Design review of a nanobody against Allacma fusca dUTPase

The target was deoxyuridine 5'-triphosphate nucleotidohydrolase (dUTPase) from Allacma fusca.

Target sequence: MKVRIALLHPEAHCPTQQYQAAGLDLYSIENKTIFPYGRVTIKTGIAVELPFGTYGQLKERSSMARRGLIVNGGVIDNDYRGEVLVILKNDSYNKVEVKVGTRIGQLLVNPYPHNLEIEVAQELSCTERGDQGFGSSGL

Starting nanobody, numbered sequentially along the chain: QVQLQESGGGLVQAGGSLRLSCKASGITLSDYNTTWYRQAPGKERELVALITTSGGTLTVDSVKGRFTISRDNVQNTVYLEMNNLKPEDTAVYYCNAQEPQSRSDYWGQGTQVTVSS

This is the structural model for those sequences.
């Protein structure tokens, strides 16, 4: 499977994968200050073409999560060709500085079910569980 | 209210040139991904060229080297410079402004380009 990258800005950096990580590191093309409890949108200067049958999920890196940084949103539809943006919420009392070239998140490439049919049902099927929580679910 | 207004279409002979404009009001195009699409009669709408929020551009192979997309942030306008036009470029051209990473977008009404031999 291949992820194709367009570098659309002089400061853009190709995403990188470390140590067989699940995600591809994304890099900032901007300097930004994220004030305590603030939210900023940071440009990556890239666009992506994801493999057929997949979508992109933006997530914070573990080190960012420990500092209280959270990626908001972050669904990259398979047909999205615009610039990849990372929305960071600072859920801490500490100001965070982002510089050009800072790793600001990661891109996960996930399979997804496409062509879903949506049906309104009068009832849902019973499920079997190892306990007695949901009524008489004896199946 | 957000409006995208295309202009610059018309009838042109093969080998000729046109410049399409997409002027926006109600939004700032540098905050959006702006795409020119085209649709010929009986065909599906297809992407032609895209300019991103950072100003990077993408064009499809069929128009590479002939079409150039650009943005003027002062005029809040995106252009499509079309050179060496061919009869197969005949279509209605639409401007689309899409919020980054969203299915929310805005469309212009389209401008007809007709290339005669």
């Amino acid at each position: 499977m291949k992820v194709r990258i367009a570098l659309l800005h002089p400061e853009a950096h190709c995403p990188t994968q470390q140590y067989q990580a699940a995600g591809l590191d994304l890099y900032s093309i901007e300097n930004k200050t994220i004030f305590p409890y603030g939210r900023v949108t940071i440009k990556t200067g890239i666009a992506v073409e994801l493999p057929f049958g997949t979508y992109g999920q933006l997530k914070e890196r573990s080190s960012m999560a420990r500092r209280g940084l959270i990626v908001n949103g972050g669904v990259i539809d398979n047909d999205y060709r615009g610039e990849v943006l990372v929305i960071l919420k600072n859920d801490s009392y500490n100001k965070v500085e982002v510089k050009v070239g800072t790793r600001i998140g990661q891109l996960l490439v996930n399979p997804y079910p496409h062509n879903l049919e949506i049906e309104v049902a009068q009832e849902l099927s019973c499920t079997e569980r190892g306990d007695q929580g949901f009524g008489s679910s004896g199946l | 209210q957000v409006q995208l207004q295309e202009s610059g279409g018309g009838l042109v002979q093969a080998g000729g040139s046109l410049r399409l404009s997409c002027k926006a009001s109600g939004i700032t195009l540098s905050d959006y991904n702006t795409t020119w699409y085209r649709q010929a009669p009986g065909k599906e709408r297809e992407l032609v060229a895209l300019i991103t929020t950072s100003g990077g551009t993408l064009t499809v192979d069929s128009v590479k080297g002939r079409f150039t997309i650009s943005r003027d942030n002062v005029q809040n306008t995106v252009y499509l410079e079309m050179n060496n036009l061919k009869p197969e470029d005949t279509a209605v051209y639409y401007c689309n402004a899409q919020e980054p990473q969203s299915r929310s977008d805005y469309w212009g009404q389209g401008t007809q380009v007709t290339v005669s031999s």

All structures and binding effects described here were predicted by a model and should not be taken as experimental results.

Round 1 made the edit S54R in the binder's CDR2. Versus the starting design, which served as the template, the variant was predicted to be a far weaker binder. S54 had hydrogen-bonded to target E83 through both its backbone and its side chain, whereas the arginine variant could not be placed reliably on the target. Arginine can pair with glutamate, but it was probably too long to reproduce the close fit of serine. The template kept S54.

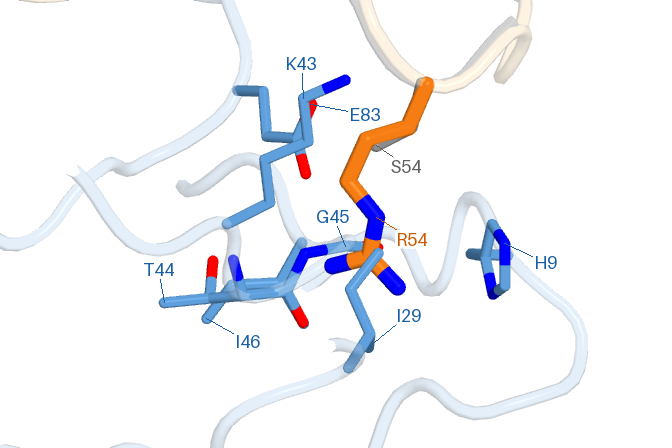
S54R is laid onto the template's pose, with the old side chain in gray, the new one in orange and target residues, including H9, K43 and E83, in blue. Here and below, any dashes link polar atoms that lie close in one sampled model; the text follows the consensus of the predictions, so the two can differ.

Round 2 tried Q101R in CDR3. For this variant, predicted binding deteriorated sharply. Q101 had rested against target I76, Y80 and L85, with hydrogen bonds from its own backbone to Y80 and from its side chain to the backbone of L85. With arginine, no dependable binding arrangement emerged. A neutral amide seemed to suit this largely nonpolar site better than a longer, charged group, and Q101 stayed.

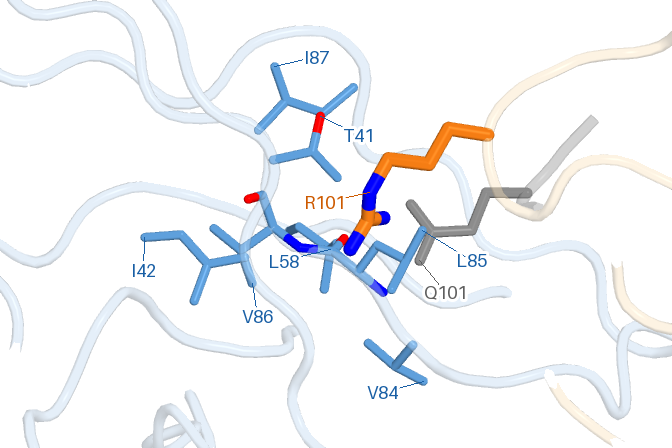
Q101R is laid onto the template's pose, with target residues including V84, L85 and I87.

Round 3 tested P100S in CDR3. According to the prediction, the edit made the binder much worse at holding the target. P100 had lain against target L85, and the serine variant's position on the target was uncertain. Proline supplies a nonpolar ring and restricts the backbone, so serine may have both removed a hydrophobic contact and loosened the loop carrying Q101. The edit was dropped.

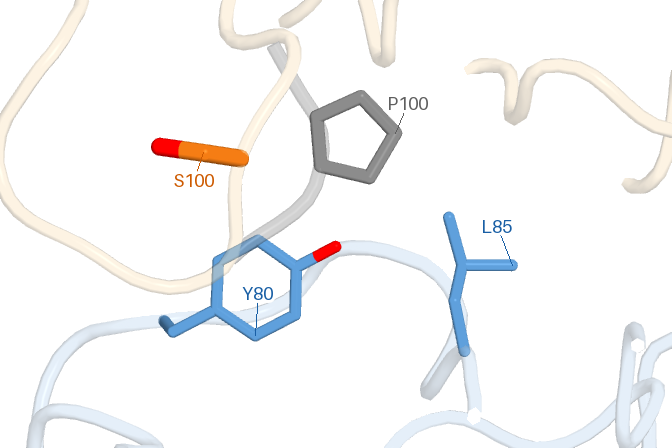
P100S is shown with target Y80 and L85.

Round 4 introduced R103H in CDR3. All told, the variant was expected to bind the target more weakly. R103 had formed salt bridges with target D77 and D79, while histidine touched and hydrogen-bonded to D77 alone. Being shorter and mostly uncharged at neutral pH, histidine was probably a poorer partner for this acidic pair. The template kept R103.

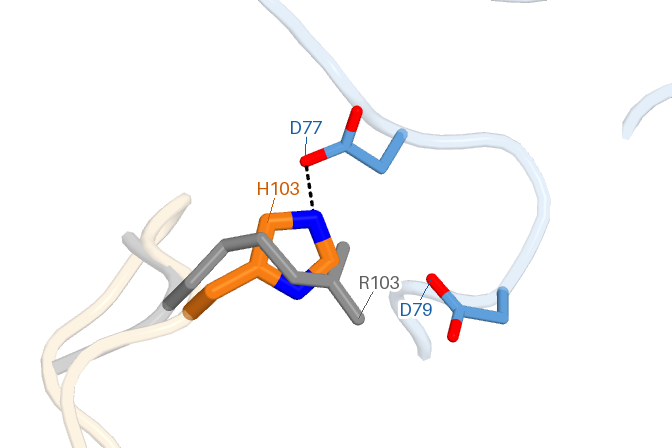
R103H is shown with target D77 and D79.

Round 5 made T53P in CDR2. Incorporating it was predicted to boost affinity. T53 had hydrogen-bonded to target E83, whereas proline only grazed K43 and E83. Elsewhere, binder S54 gained contact with target H9, and binder Q98 lost contact with target Y80. These changes did not readily explain the gain, though proline may have held CDR2 in a shape suited to binding. The T53P variant became the template.

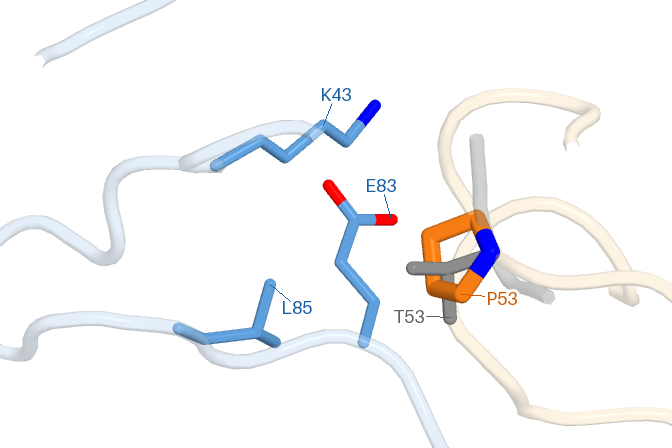
T53P is shown with target K43, E83 and L85.

Round 6 tried T52I in CDR2. Versus the template, the variant was predicted to be the stronger binder. In the template T52 had contacted target L8 and E83, and isoleucine reached G82 as well. Binder Q98 regained its contact with target Y80, while binder S54 lost its contact with target H9. Isoleucine keeps threonine's branched shape but is larger and wholly nonpolar, which plausibly suited the leucine and the exposed glycine backbone. The template now carried T52I and T53P.

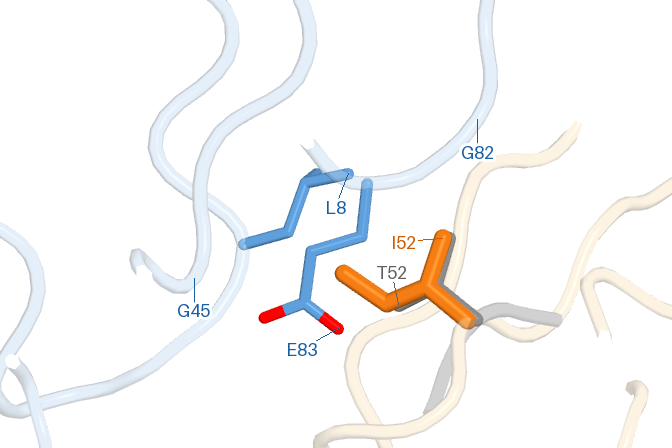
T52I is shown with target L8, G45, G82 and E83.

Round 7 tested I52A at the same position. For this variant, modelled binding to the target deteriorated. Alanine still met target E83 but no longer reached L8 or G82. A methyl group apparently left empty the space that isoleucine had filled, suggesting that nonpolar character was not enough without adequate size. I52 was retained.

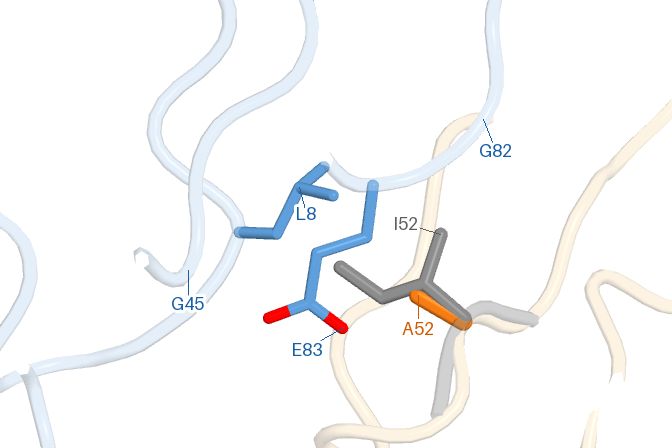
I52A is shown with target L8, G45, G82 and E83.

Round 8 introduced P53S in CDR2. According to the prediction, it left the binder far worse at holding the target. Serine hydrogen-bonded to target E83, as the original threonine had, where proline merely brushed K43 and E83. Both hydroxyl-bearing residues thus made that bond, and both fared worse than proline. This suggested that backbone shape mattered more here than a direct polar contact. P53 stayed.

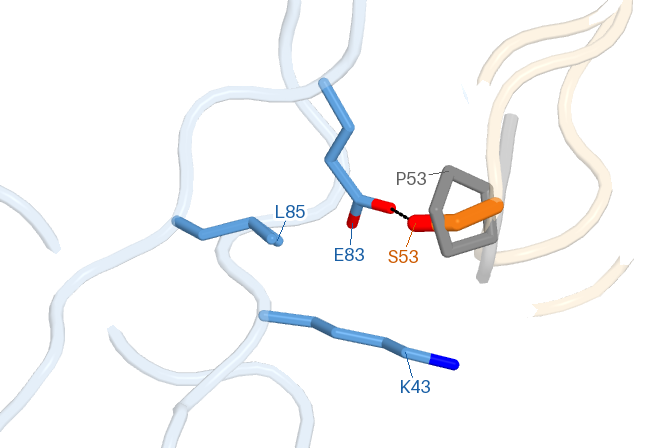
P53S is shown with target K43, E83 and L85.

Round 9 made Q98Y in CDR3. All told, the variant was computed to bind much more weakly. Q98 had leaned on target Y80, but with tyrosine the model found no convincing placement for the binder. Although aromatic rings can stack, binder N33 and Q101 also engaged Y80, and there may have been no room for a rigid ring among them. The edit was not kept.

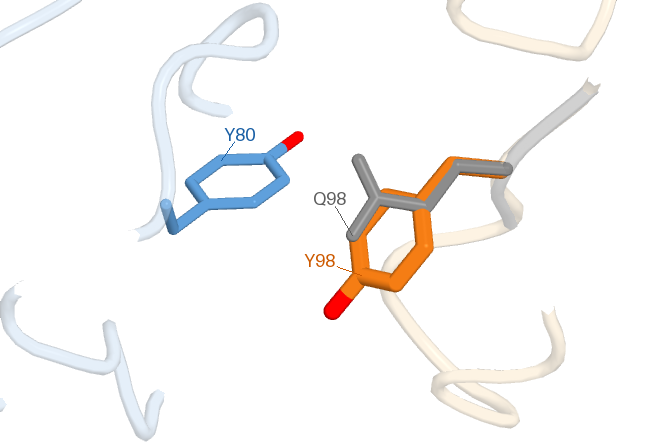
Q98Y is laid onto the template's pose, with target Y80.

Round 10 tried R103Y in CDR3. Incorporating it was expected to reduce affinity. Tyrosine lay against target D77 and D79 and hydrogen-bonded to D79, but arginine's salt bridges were gone. As with histidine, a neutral hydrogen bond seemed only a partial substitute for a positive charge, even when the side chain reached both aspartates. The template kept R103.

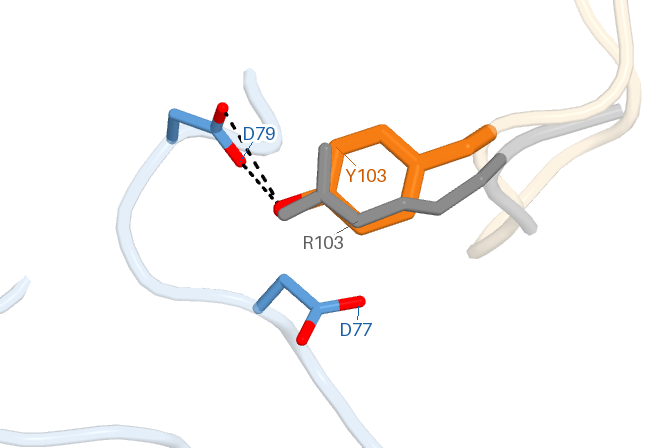
R103Y is shown with target D77 and D79.

Round 11 tested I52H in CDR2. Versus the template, the variant was predicted to be much the weaker binder. Histidine contacted target L8, G82 and E83 just as isoleucine had, although binder Q98 lost its contact with target Y80. The local contacts did not explain so large a drop. A flat, polar ring may have fitted the surface poorly and shifted the binder. I52 remained.

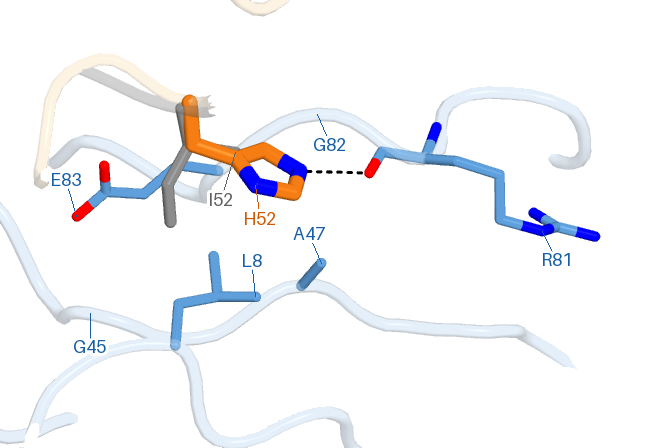
I52H is shown with target residues including L8, R81, G82 and E83.

Round 12 introduced P100W in CDR3. For this variant, computed binding fell steeply. Tryptophan preserved proline's contact with target L85 and extended to I87, so lost contact could not account for the result. Since a small polar residue and a large hydrophobic one had both fared badly here, the likelier explanation was that the loop depended on proline's backbone restraint. The template kept P100.

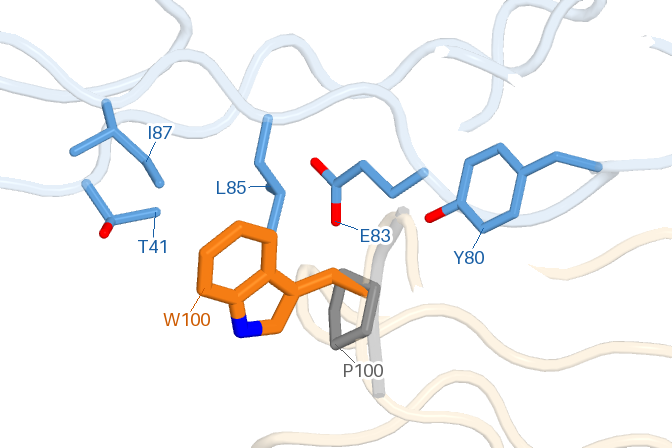
P100W is shown with target residues including Y80, L85 and I87.

Round 13 made R103N in CDR3. According to the prediction, the binder became far worse at holding the target. The salt bridges to target D77 and D79 disappeared, and asparagine made no lasting contact in their place. Histidine and tyrosine had stayed in touch with this acidic patch and cost less, which suggested that both reach and charge contributed. The edit was discarded.

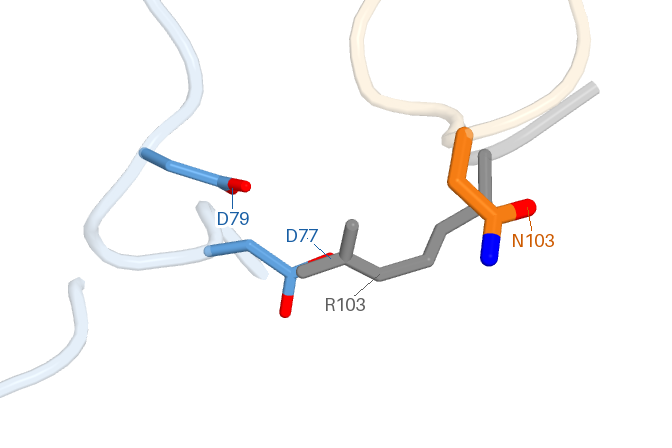
R103N is shown with target D77 and D79.

Round 14 tried G56M in CDR2. All told, the variant was predicted to bind far more weakly. Methionine settled against target L8, which glycine had hardly reached, and binder L47 and L50 gained packing against target R81. However, binder N33 and I52 both lost contact with target G82, and N33 lost its hydrogen bond to the backbone of target E83. The added side chain may have reshaped the loop or tilted the binder, trading valuable contacts for less useful ones. G56 stayed.

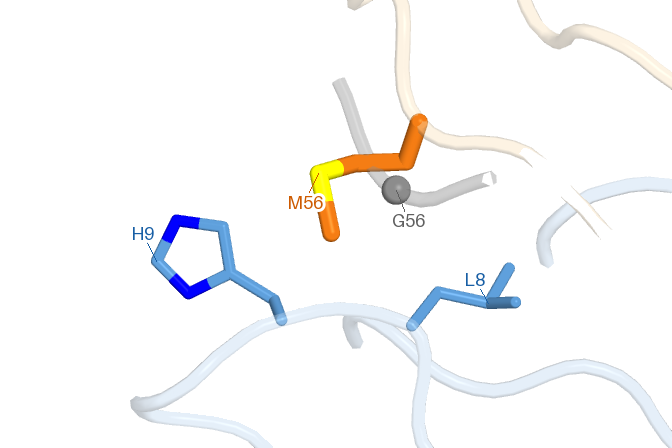
G56M is shown with target L8 and H9.

Round 15 tested L50Q in CDR2. Incorporating it was predicted to leave affinity about the same. In the template L50 only skimmed target R81, and glutamine made similarly faint contact with R81 and G82. Neither side chain appeared engaged enough for the change in polarity to matter. The template was left as it was.

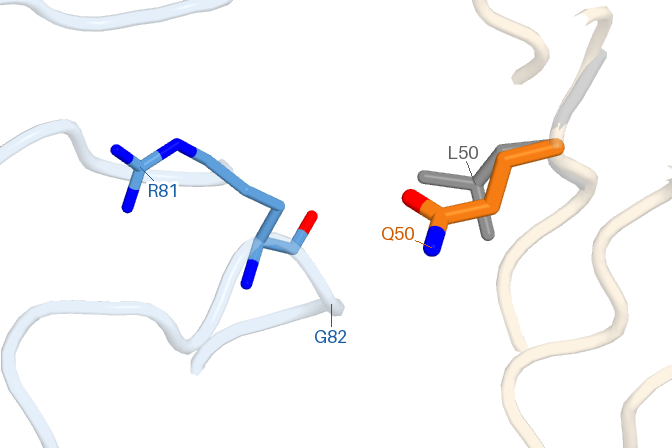
L50Q is shown with target R81 and G82.

Round 16 introduced T57W in CDR2. Versus the template, the variant was modelled as a roughly equal binder. Threonine and tryptophan each made only glancing contact with target L8. The large ring probably pointed away from the interface, where it neither helped nor interfered. The edit was not carried forward.

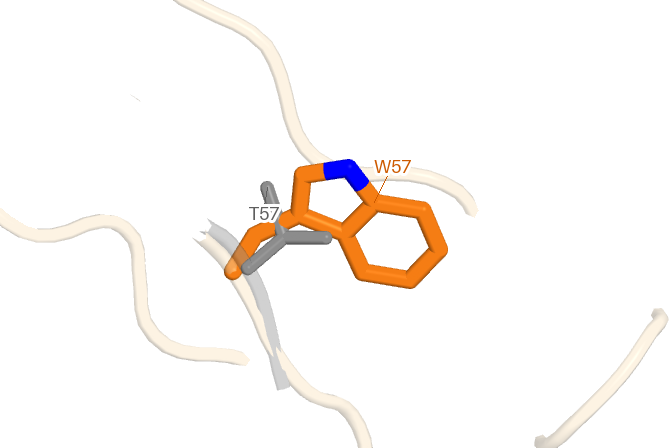
T57W is shown with no target residue near enough to be drawn.

The best design overall was the starting nanobody with T52I and T53P. It was predicted to bind far better than the start, and its interface was modelled with confidence.

Final sequence: QVQLQESGGGLVQAGGSLRLSCKASGITLSDYNTTWYRQAPGKERELVALIIPSGGTLTVDSVKGRFTISRDNVQNTVYLEMNNLKPEDTAVYYCNAQEPQSRSDYWGQGTQVTVSS

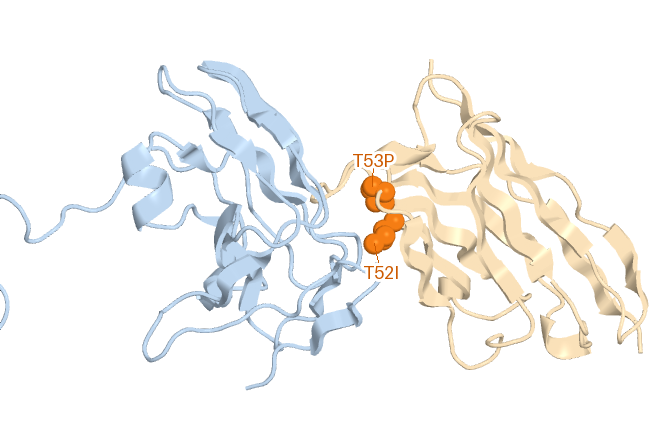
The whole final complex is shown with the target in pale blue, the binder in pale orange and the side chains changed by T52I and T53P as orange spheres.

The predictions favored a binder that gripped the target's stretch from I76 to L85, with added nonpolar contact at L8. In CDR2, that meant a medium-sized aliphatic side chain at position 52 against target L8, G82 and E83, where isoleucine outperformed threonine, alanine and histidine. It also meant proline at 53, probably for loop shape, and a small hydrogen-bonding serine at 54, which engaged target E83 and rested against K43 in the final design. In CDR1, binder N33 hydrogen-bonded to target Y80 and the backbone of E83 and lay against G82, though no edit tested it directly.

In CDR3, the predictions favored glutamine at 98 beside target Y80, proline at 100 against L85, and glutamine at 101 for packing and hydrogen bonding among I76, Y80 and L85. Binder position 103 did best with arginine, whose length and positive charge matched target D77 and D79.

The predictions disfavored replacing either proline, removing the charge at 103, and introducing the larger side chains tried at binder positions 54, 56, 98 and 101. Positions 50 and 57 each tolerated the one substitution tested, without benefit. Added contacts alone were a poor guide to predicted affinity, which appeared to depend more on preserving loop shape and matching each side chain to the space available.